The target is a DUF1488 domain-containing protein, named for a domain of unknown function. Its binding site here is a set of strands rich in aromatic and other hydrophobic side chains, bordered by loops that supply polar and charged groups.

Target sequence: MNQPTINLTAPILFADSTVLFSAYGFGWGYCAFALPSEVVCKELGAANPTPRQLLLAFELGKRRLLHAVEAKAAPDTGERVTLSAADL

The binder is a 118-residue nanobody, which meets this site with its three CDR loops and part of its framework.

Starting nanobody: QVQLVESGGGLVQAGGSLRLSCAASGFTSSLYESAWFRRAPGKEREFVAAIRWIDGSTFYTDSVKGRFTISRDHAKNTVSLQMNSLRPEDTAVYYCATFPFSPDSFYWGQGTRVTVSA

Modelled complex:
């Protein structure tokens, strides 16, 4: 049995405050996430909450995000899961 | 107030095609993503396909890749799933889900049944 591969969709910034993205994978499912911009700055190293900095930090932080996604996701439940600093 | 209505399910022979539609109404924000899930008898619900509204990016579970196509129509707030080369294992109730462009939880439809006979 192969371990599921989880993919993260490209992030989109909502209202300059929240990064929205989703995760999906064969054998794993689908889950939508919200990542507050303050968490991106505090935990993933964005220098400021501008779109460029938030999206760059998201890309550079993908390994940590994948671990957080695996730990907190509720796949196929229909929830949008909010990640916090404690999850990273 | 928010409503998702699936349609297009039915009985079809293996190798055949069906087109499912999901019409969204009552949303006060733009849409972020829509997805199709399915639940076969005695099994858990599983992801089938998703589409991002803003740019049309699509994502598929491996078992349907190349056979199913998800699409969206901005004018009608409708997402569709074209299902070709159907197999008996595609038999399930298909559910539409739509995520608003906000941190809020997404909405489910009530489902449409697809039965694929051998």
């Amino acid at each position: 049995m192969n371990q599921p591969t989880i993919n993260l969709t490209a992030p989109i910034l909502f209202a300059d405050s929240t990064v929205l993205f989703s995760a999906y994978g064969f054998g794993w499912g689908y889950c939508a996430f919200a990542l507050p911009s303050e968490v991106v700055c505090k935990e993933l190293g964005a220098a400021n909450p501008t779109p460029r900095q938030l999206l760059l930090a998201f890309e550079l932080g993908k390994r940590r995000l994948l671990h957080a996604v695996e730990a907190k996701a509720a796949p196929d439940t229909g929830e949008r899961v909010t990640l916090s600093a404690a999850d990273l | 107030q928010v409503q998702l209505v699936e349609s297009g399910g039915g009985l079809v022979q293996a190798g055949g095609s069906l087109r499912l539609s999901c019409a969204a109404s009552g949303f006060t924000s733009s849409l972020y993503e829509s997805a199709w899930f399915r639940r076969a008898p005695g099994k858990e619900r599983e992801f089938v396909a998703a589409i991002r509204w803003i740019d049309g990016s699509t994502f598929y579970t491996d078992s349907v890749k190349g056979r199913f196509t998800i699409s969206r129509d901005h004018a009608k707030n409708t997402v569709s799933l074209q299902m070709n080369s159907l197999r008996p294992e595609d038999t399930a109730v298909y559910y539409c889900a739509t995520f608003p462009f906000s941190p809020d939880s997404f909405y489910w439809g009530q489902g449409t049944r697809v039965t694929v006979s051998a």

Residues are numbered sequentially along each chain, not by an antibody convention. Every structure and binding effect described here is a computational prediction, not a measurement. Each round changes the best design so far, the incumbent, and is judged against it.

## Round 1: Glu33Ala

The nanobody's Glu33, in CDR1, hydrogen bonds to the target's Ser22 and Tyr30. Alanine cuts it back to a methyl group. Versus the incumbent, the Glu33Ala variant is probably the weaker binder, and it is dropped.

No dependable placement on the target emerges. A carboxylate is a good partner for serine and tyrosine hydroxyls, and losing that pairing is the likely cost.

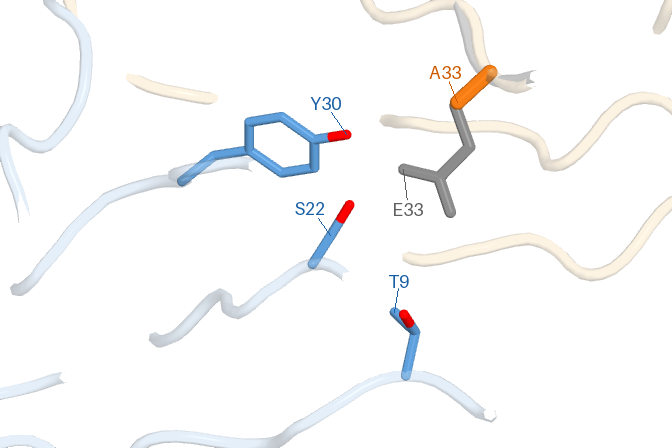
Glu33Ala laid onto the earlier design's pose, with the old side chain gray, the new one orange, and target residues Thr9, Ser22 and Tyr30 blue. Dashes in these pictures mark polar contacts in a single prediction; the text follows the consensus of the predictions, so the two can differ.

## Round 2: Phe106Trp

Phe106, in CDR3, rests against the target's loop residues Gly78 and Glu79. As a result of Phe106Trp, predicted affinity is lost, so phenylalanine stays.

The variant's position is uncertain. Tryptophan keeps the aromatic character, but its larger ring system may not fit so close to the loop's backbone.

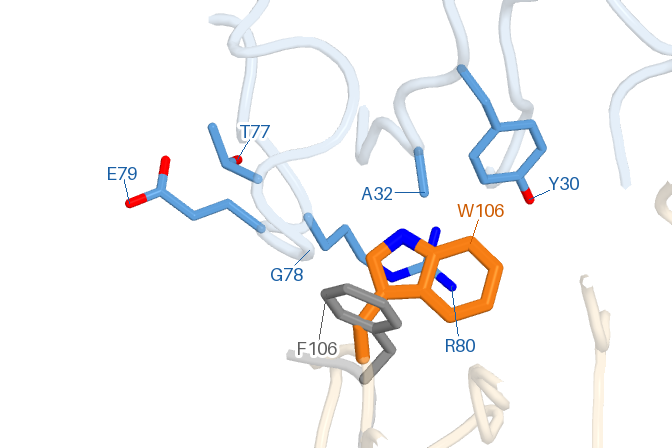
Phe106Trp laid onto the earlier design's pose, near target residues Tyr30, Gly78 and Glu79.

## Round 3: Asp55Gly/Phe99Gln

Asp55, in CDR2, has no lasting contact with the target, while Phe99, in CDR3, lies against the target's Tyr30, Ala32 and Arg80. Against the incumbent, Asp55Gly/Phe99Gln likely loses on predicted binding, and neither change is kept.

There is no reliable complex to inspect. A polar amide may be a poor substitute for the ring, or glycine may loosen CDR2. This round cannot separate the two.

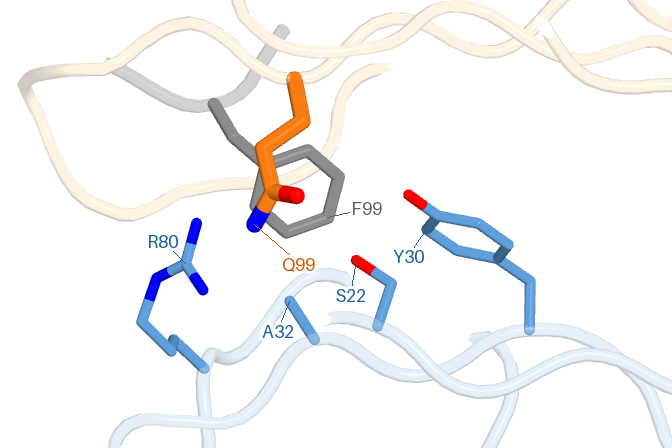
Phe99Gln with target residues Ser22, Tyr30, Ala32 and Arg80.

## Round 4: Phe101Tyr

Phe101, in CDR3, sits on a hydrophobic patch formed by the target's Ile12, Phe14 and Leu20. Tyrosine adds a hydroxyl to its ring. I'd call Phe101Tyr a winner for predicted binding, and it joins the incumbent.

Tyr101 stays on Phe14 and Leu20 but leaves Ile12. Elsewhere, the nanobody's Ala35, Phe37 and Phe106 gain contact with the target's Tyr30, Gly78 and Arg80, respectively. The hydroxyl shows no hydrogen bond to the target, so the benefit may come from this wider settling of the interface.

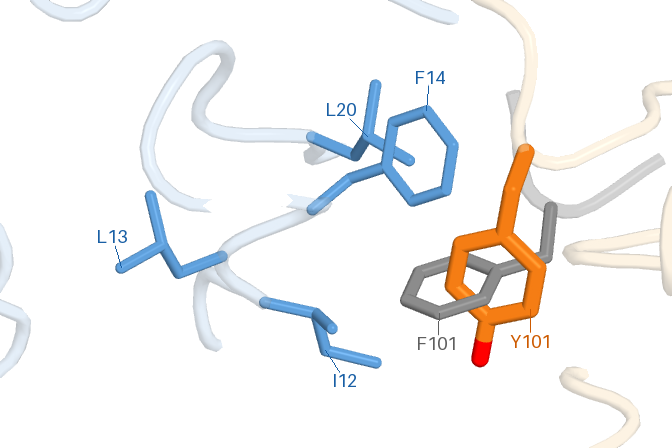
Phe101Tyr beside target residues Ile12, Phe14 and Leu20.

## Round 5: Phe99Asp

The nanobody's Phe99 now touches the target's Gly78 as well as Tyr30, Ala32 and Arg80. With Phe99Asp in place, the nanobody is predicted to bind far worse, and the change is discarded.

The variant finds no convincing binding position. Aspartate might look like a partner for Arg80, but it removes a broad nonpolar surface and probably puts a charge where water has limited access.

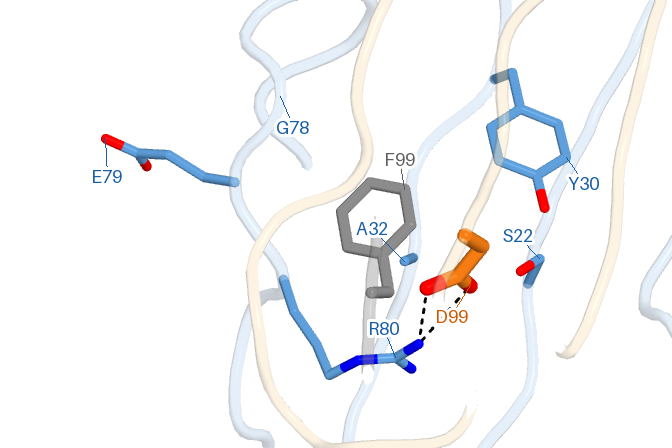
Phe99Asp among target residues Tyr30, Ala32, Gly78 and Arg80.

## Round 6: Ala35Leu

Ala35, in CDR1, touches the target's Tyr30, and leucine offers more hydrophobic bulk. Versus the incumbent, the Ala35Leu variant is predicted to be about as good a binder, so alanine remains.

Leu35 still meets Tyr30. New contacts include a salt bridge from the nanobody's Asp104 to the target's Arg80, while losses include the contact between the nanobody's Ala50 and that same Tyr30. The gains and losses appear to cancel.

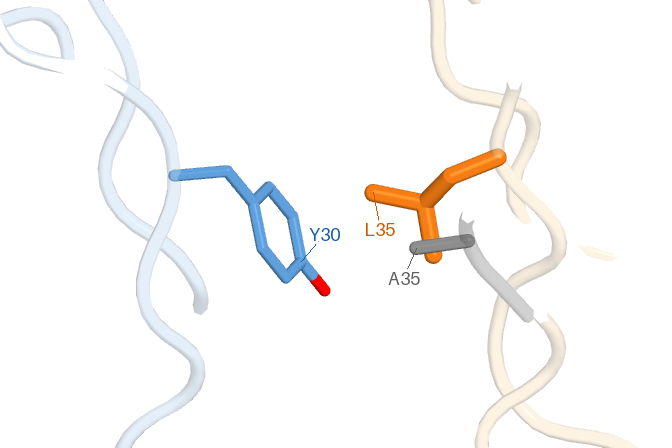
Ala35Leu next to the target's Tyr30.

## Round 7: Arg52Val

Arg52, in CDR2, hydrogen bonds to the target's Thr9 and the backbone of Ala10, and leans on Ile12. As a result of Arg52Val, a great deal of predicted affinity is lost, and the incumbent stands.

The complex becomes poorly defined. Valine is short and its side chain cannot donate hydrogen bonds, so it presumably leaves this target loop unheld.

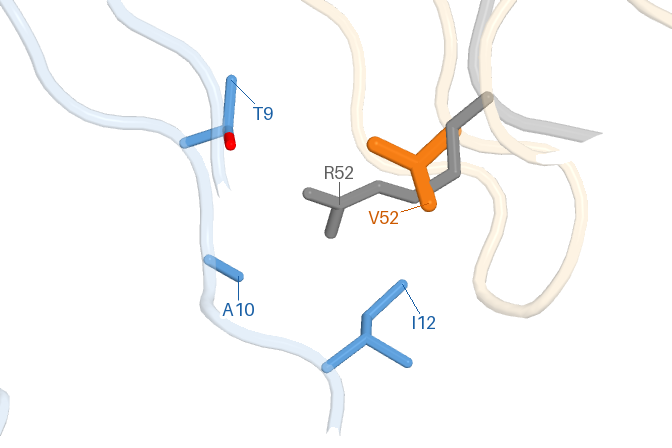
Arg52Val with target residues Thr9, Ala10 and Ile12.

## Round 8: Tyr101Pro

In CDR3, Tyr101 covers the target's Phe14 and Leu20. Against the incumbent, Tyr101Pro loses heavily on computed binding and is set aside.

The variant cannot be placed with confidence. Proline both removes the aromatic ring and restricts the backbone, so it may uncover the patch and distort CDR3 at once.

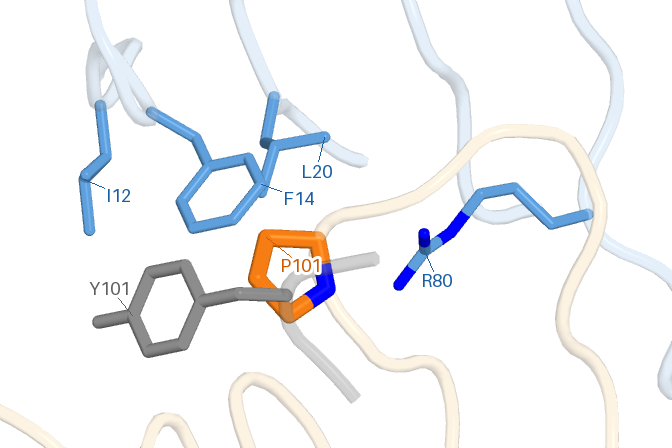
Tyr101Pro laid onto the earlier design's pose, with target residues Ile12, Phe14, Leu20 and Arg80.

## Round 9: Phe59Met

Phe59, in CDR2, lies against the target's Thr9 and Tyr24. With Phe59Met in place, the nanobody is expected to bind worse, so Phe59 is retained.

Methionine's contacts cannot be read reliably. It is hydrophobic too, but a flexible chain is probably a poorer match for Tyr24 than a flat, rigid ring.

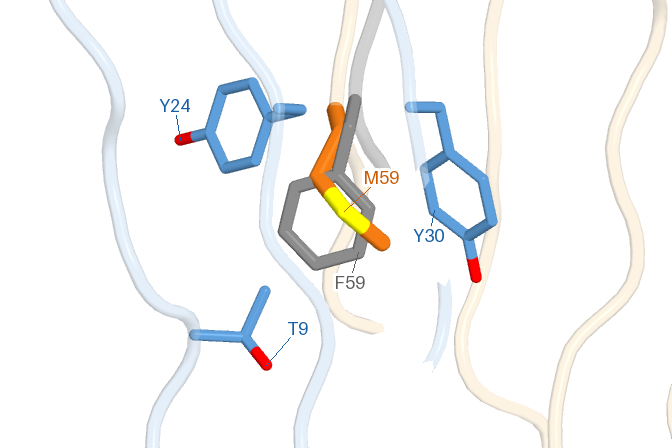
Phe59Met near target residues Thr9, Tyr24 and Tyr30.

## Round 10: Arg52His

This change puts a polar ring in place of the CDR2 arginine that engages the target's Thr9, Ala10 and Ile12. Versus the incumbent, the Arg52His variant is predicted to be much the weaker binder, and arginine stays.

No clear binding arrangement appears. Histidine can form hydrogen bonds yet fares as valine did, which suggests that the site depends on arginine's reach and its guanidinium group.

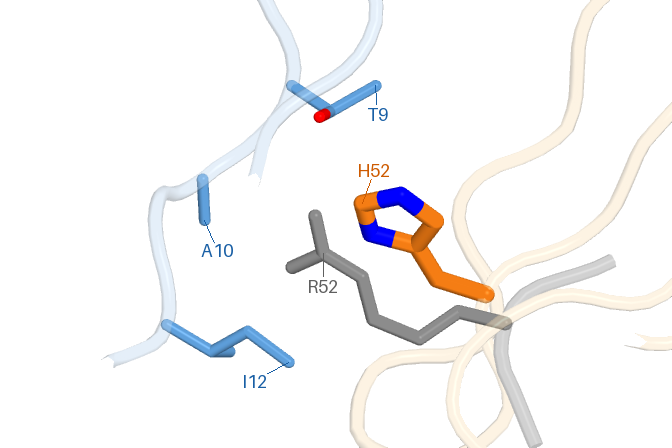
Arg52His with target residues Thr9, Ala10 and Ile12.

## Round 11: Tyr101Phe/Pro103Trp

Both positions are in CDR3. Tyr101 contacts the target's Phe14 and Leu20, while Pro103 touches Phe14 and Thr18 and hydrogen bonds through its backbone to Arg80. As a result of Tyr101Phe/Pro103Trp, computed affinity falls, and the pair is dropped.

Phe101 regains the target's Ile12, and Trp103 spreads across Phe14, Thr18, Ala34, Pro36 and Thr82. However, the backbone bond to Arg80 disappears, as does one from the nanobody's Phe47 to the target's Asp76, along with some contacts gained in round 4. These losses may outweigh the added surface, though neither change can be blamed alone.

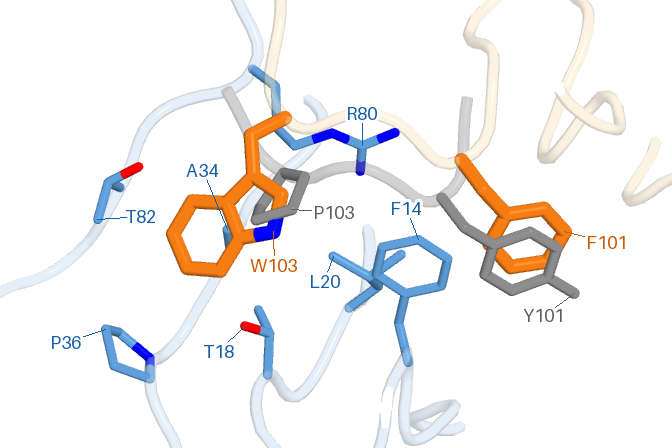
Tyr101Phe/Pro103Trp with target residues including Phe14, Thr18, Leu20 and Arg80.

## Round 12: Phe99Leu/Asp104Asn

In CDR3, Phe99 contacts the target's Tyr30, Ala32, Gly78 and Arg80, whereas Asp104 only grazes Arg80. I'd call Phe99Leu/Asp104Asn a winner for modelled binding, and both changes carry forward.

Leu99 touches just Arg80. Asn104 rests against that arginine and hydrogen bonds to it, including backbone to backbone. The nanobody's Tyr101 also gains a backbone bond to Arg80, and its Phe106 reaches the target's Tyr30, although some contacts outside CDR3 are lost. CDR3 seems to fit more closely along the target loop, with the credit belonging to the pair.

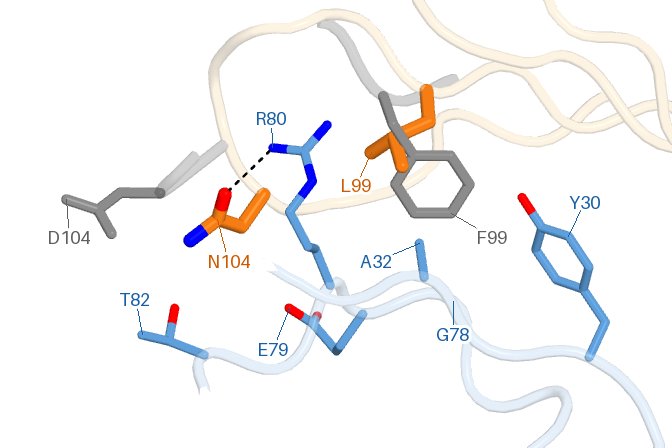
Phe99Leu/Asp104Asn with target residues including Tyr30, Gly78, Glu79 and Arg80.

## Round 13: Leu99Thr

The nanobody's Leu99 lies against the target's Arg80. Threonine is smaller and carries a hydroxyl. With Leu99Thr in place, the nanobody is predicted to bind far worse, so leucine stays.

Thr99 makes its own hydrogen bond to Arg80, but the backbone bonds from the nanobody's Tyr101 and Asn104 to that residue vanish. Nonpolar bulk at position 99 may support the loop's shape, and a new hydrogen bond apparently cannot make up for it.

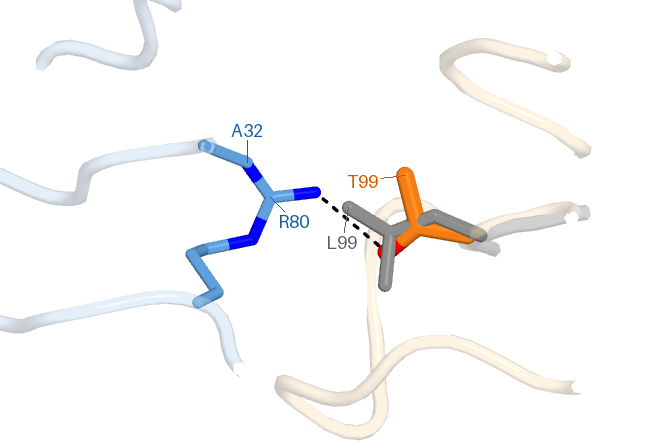
Leu99Thr beside target residues Ala32 and Arg80.

## Round 14: Pro103Trp

In the current incumbent, Pro103 of CDR3 makes only glancing contact with the target's Arg80. Against that design, Pro103Trp wins by a wide margin on predicted binding and is adopted.

Trp103 hydrogen bonds to Arg80 through its backbone. The nanobody's Ser102 and Glu33 settle against the target's Phe14 and Tyr30, respectively, while its Pro100 loses a backbone bond to Arg80 and Asn104 keeps only its backbone pairing there.

The indole ring shows no target contact, so the contacts do not explain the size of the gain. Replacing proline may let CDR3 take a better shape. The contrast with round 11, where positions 99, 101 and 104 differed, suggests that the neighbors matter.

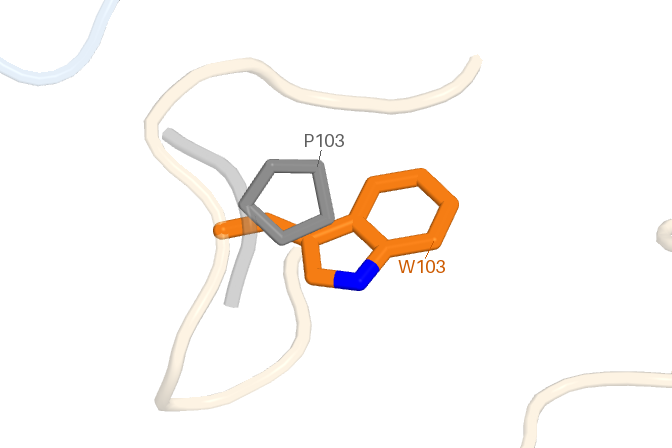
Pro103Trp, with no target residue near enough to be drawn.

## Round 15: Tyr32Phe

Tyr32, in CDR1, rests on the target's Leu20, and phenylalanine removes only its hydroxyl. The Tyr32Phe variant is predicted to be a stronger binder than the incumbent and takes its place.

Phe32 keeps the Leu20 contact. The target's Tyr30 gains packing from the nanobody's Phe106 and loses it from Glu33, whose hydrogen bonds persist. A fully nonpolar ring plausibly suits the hydrophobic surface around Leu20 better.

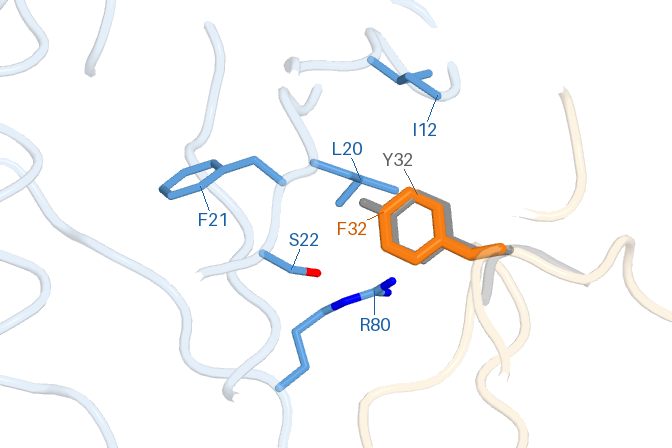
Tyr32Phe near target residues Ile12, Leu20, Phe21 and Ser22.

## Round 16: Tyr101Phe

The nanobody's Tyr101 covers the target's Phe14 and Leu20 and bonds to Arg80 through its backbone. As a result of Tyr101Phe, predicted affinity is essentially neither gained nor lost, and tyrosine remains.

Phe101 preserves all those contacts, and the nanobody's Phe32 picks up the target's Phe21. The ring seems to be what counts now, so the hydroxyl's advantage in round 4 probably depended on the earlier surroundings.

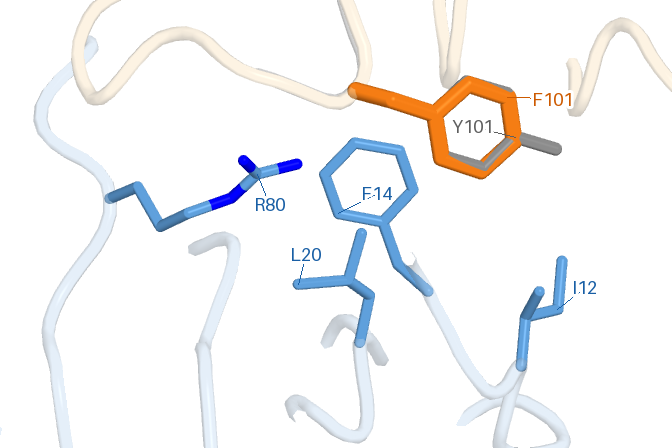
Tyr101Phe with target residues Ile12, Phe14, Leu20 and Arg80.

## Round 17: Leu99Gln

Leu99, the CDR3 residue lying against the target's Arg80, becomes a polar residue of similar size. Against the incumbent, Leu99Gln loses badly on computed binding and is rejected.

The variant has no well-defined place on the target. Aspartate, threonine and glutamine have each now fared poorly as single changes here, pointing to a need for nonpolar character.

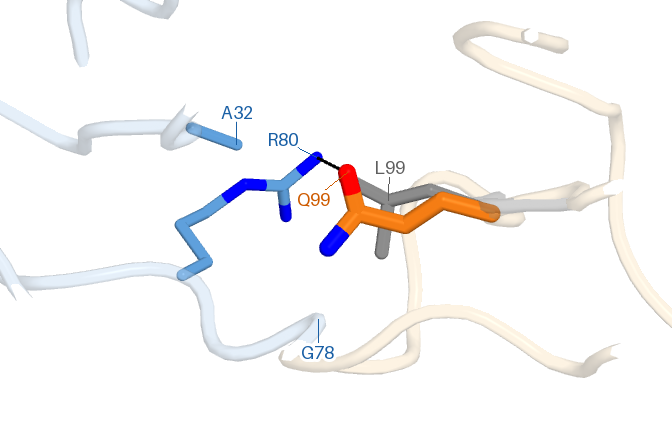
Leu99Gln near target residues Ala32, Gly78 and Arg80.

## Round 18: Glu33Asp/Asn104Val

Glu33, in CDR1, hydrogen bonds to the target's Ser22 and Tyr30, and Asn104, in CDR3, pairs backbones with its Arg80. I'd call Glu33Asp/Asn104Val a heavy loser for predicted binding, and neither change survives.

The nanobody shifts on the target. Asp33 still bonds to Ser22 but merely touches Tyr30, and Val104 loses the Arg80 pairing, only brushing Thr77, Gly78 and Glu79. Aspartate may be too short, or branched valine may disturb the loop. Their effects cannot be separated.

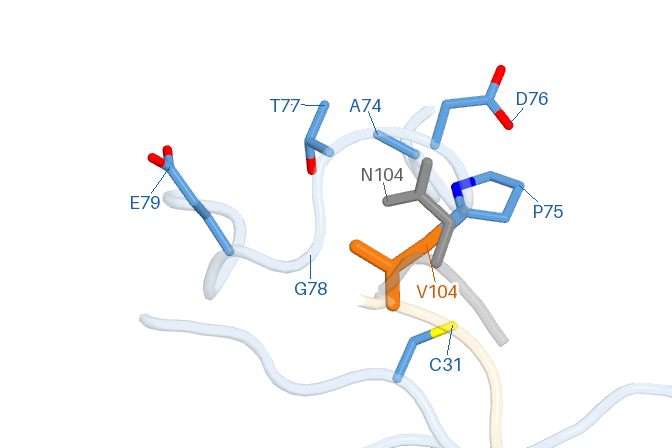
Asn104Val, with the old binder laid onto the new pose, near target residues Thr77, Gly78 and Glu79.

## Round 19: Ser105Trp

Ser105, in CDR3, hydrogen bonds to the target's Glu79. With Ser105Trp in place, the nanobody is expected to bind about the same, and serine is kept.

Trp105 lies against the target's Gly78 and Glu79. The added contact surface seems to offset the lost hydrogen bond.

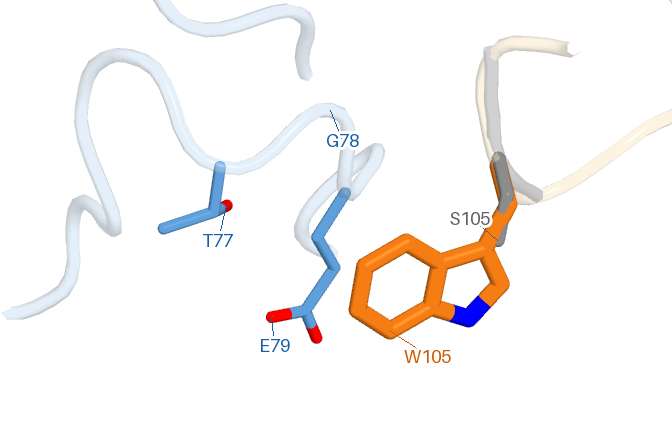
Ser105Trp beside target residues Thr77, Gly78 and Glu79.

## What this target wants

The best design is the one from round 15, carrying Tyr32Phe/Phe99Leu/Phe101Tyr/Pro103Trp/Asp104Asn. It is predicted to bind far better than the starting nanobody, and its interface is modelled with confidence.

Final nanobody: QVQLVESGGGLVQAGGSLRLSCAASGFTSSLFESAWFRRAPGKEREFVAAIRWIDGSTFYTDSVKGRFTISRDHAKNTVSLQMNSLRPEDTAVYYCATLPYSWNSFYWGQGTRVTVSA

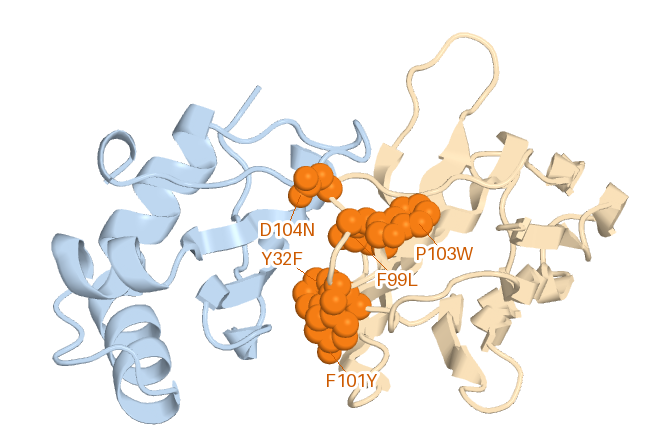
The whole final complex, with the target pale blue, the binder pale orange, and side chains that differ from the start as orange spheres.

The predictions favor long polar side chains at two binder positions: Arg52 for the target's Thr9 and Ala10, and Glu33 for its Ser22 and Tyr30. Around these they favor aromatic rings, with Phe32 on the target's Leu20, Phe59 on its Tyr24, and tyrosine or phenylalanine at 101 over its Phe14 and Leu20. The framework's Phe37, Phe47 and Trp108 also line the interface, though they were never varied.

Along the target's Gly78 to Arg80 loop, the predictions favor a CDR3 that makes backbone hydrogen bonds. The best combination has nonpolar Leu99 with Asn104, tryptophan at 103 in that setting, and phenylalanine rather than tryptophan at 106. Binder positions 35 and 105 accept more bulk without predicted benefit.

The changes to avoid, by these predictions, are shortening Arg52 or Glu33, giving up the rings at 59 or 101, and placing a polar or charged side chain at 99, even though the target's Arg80 lies close by.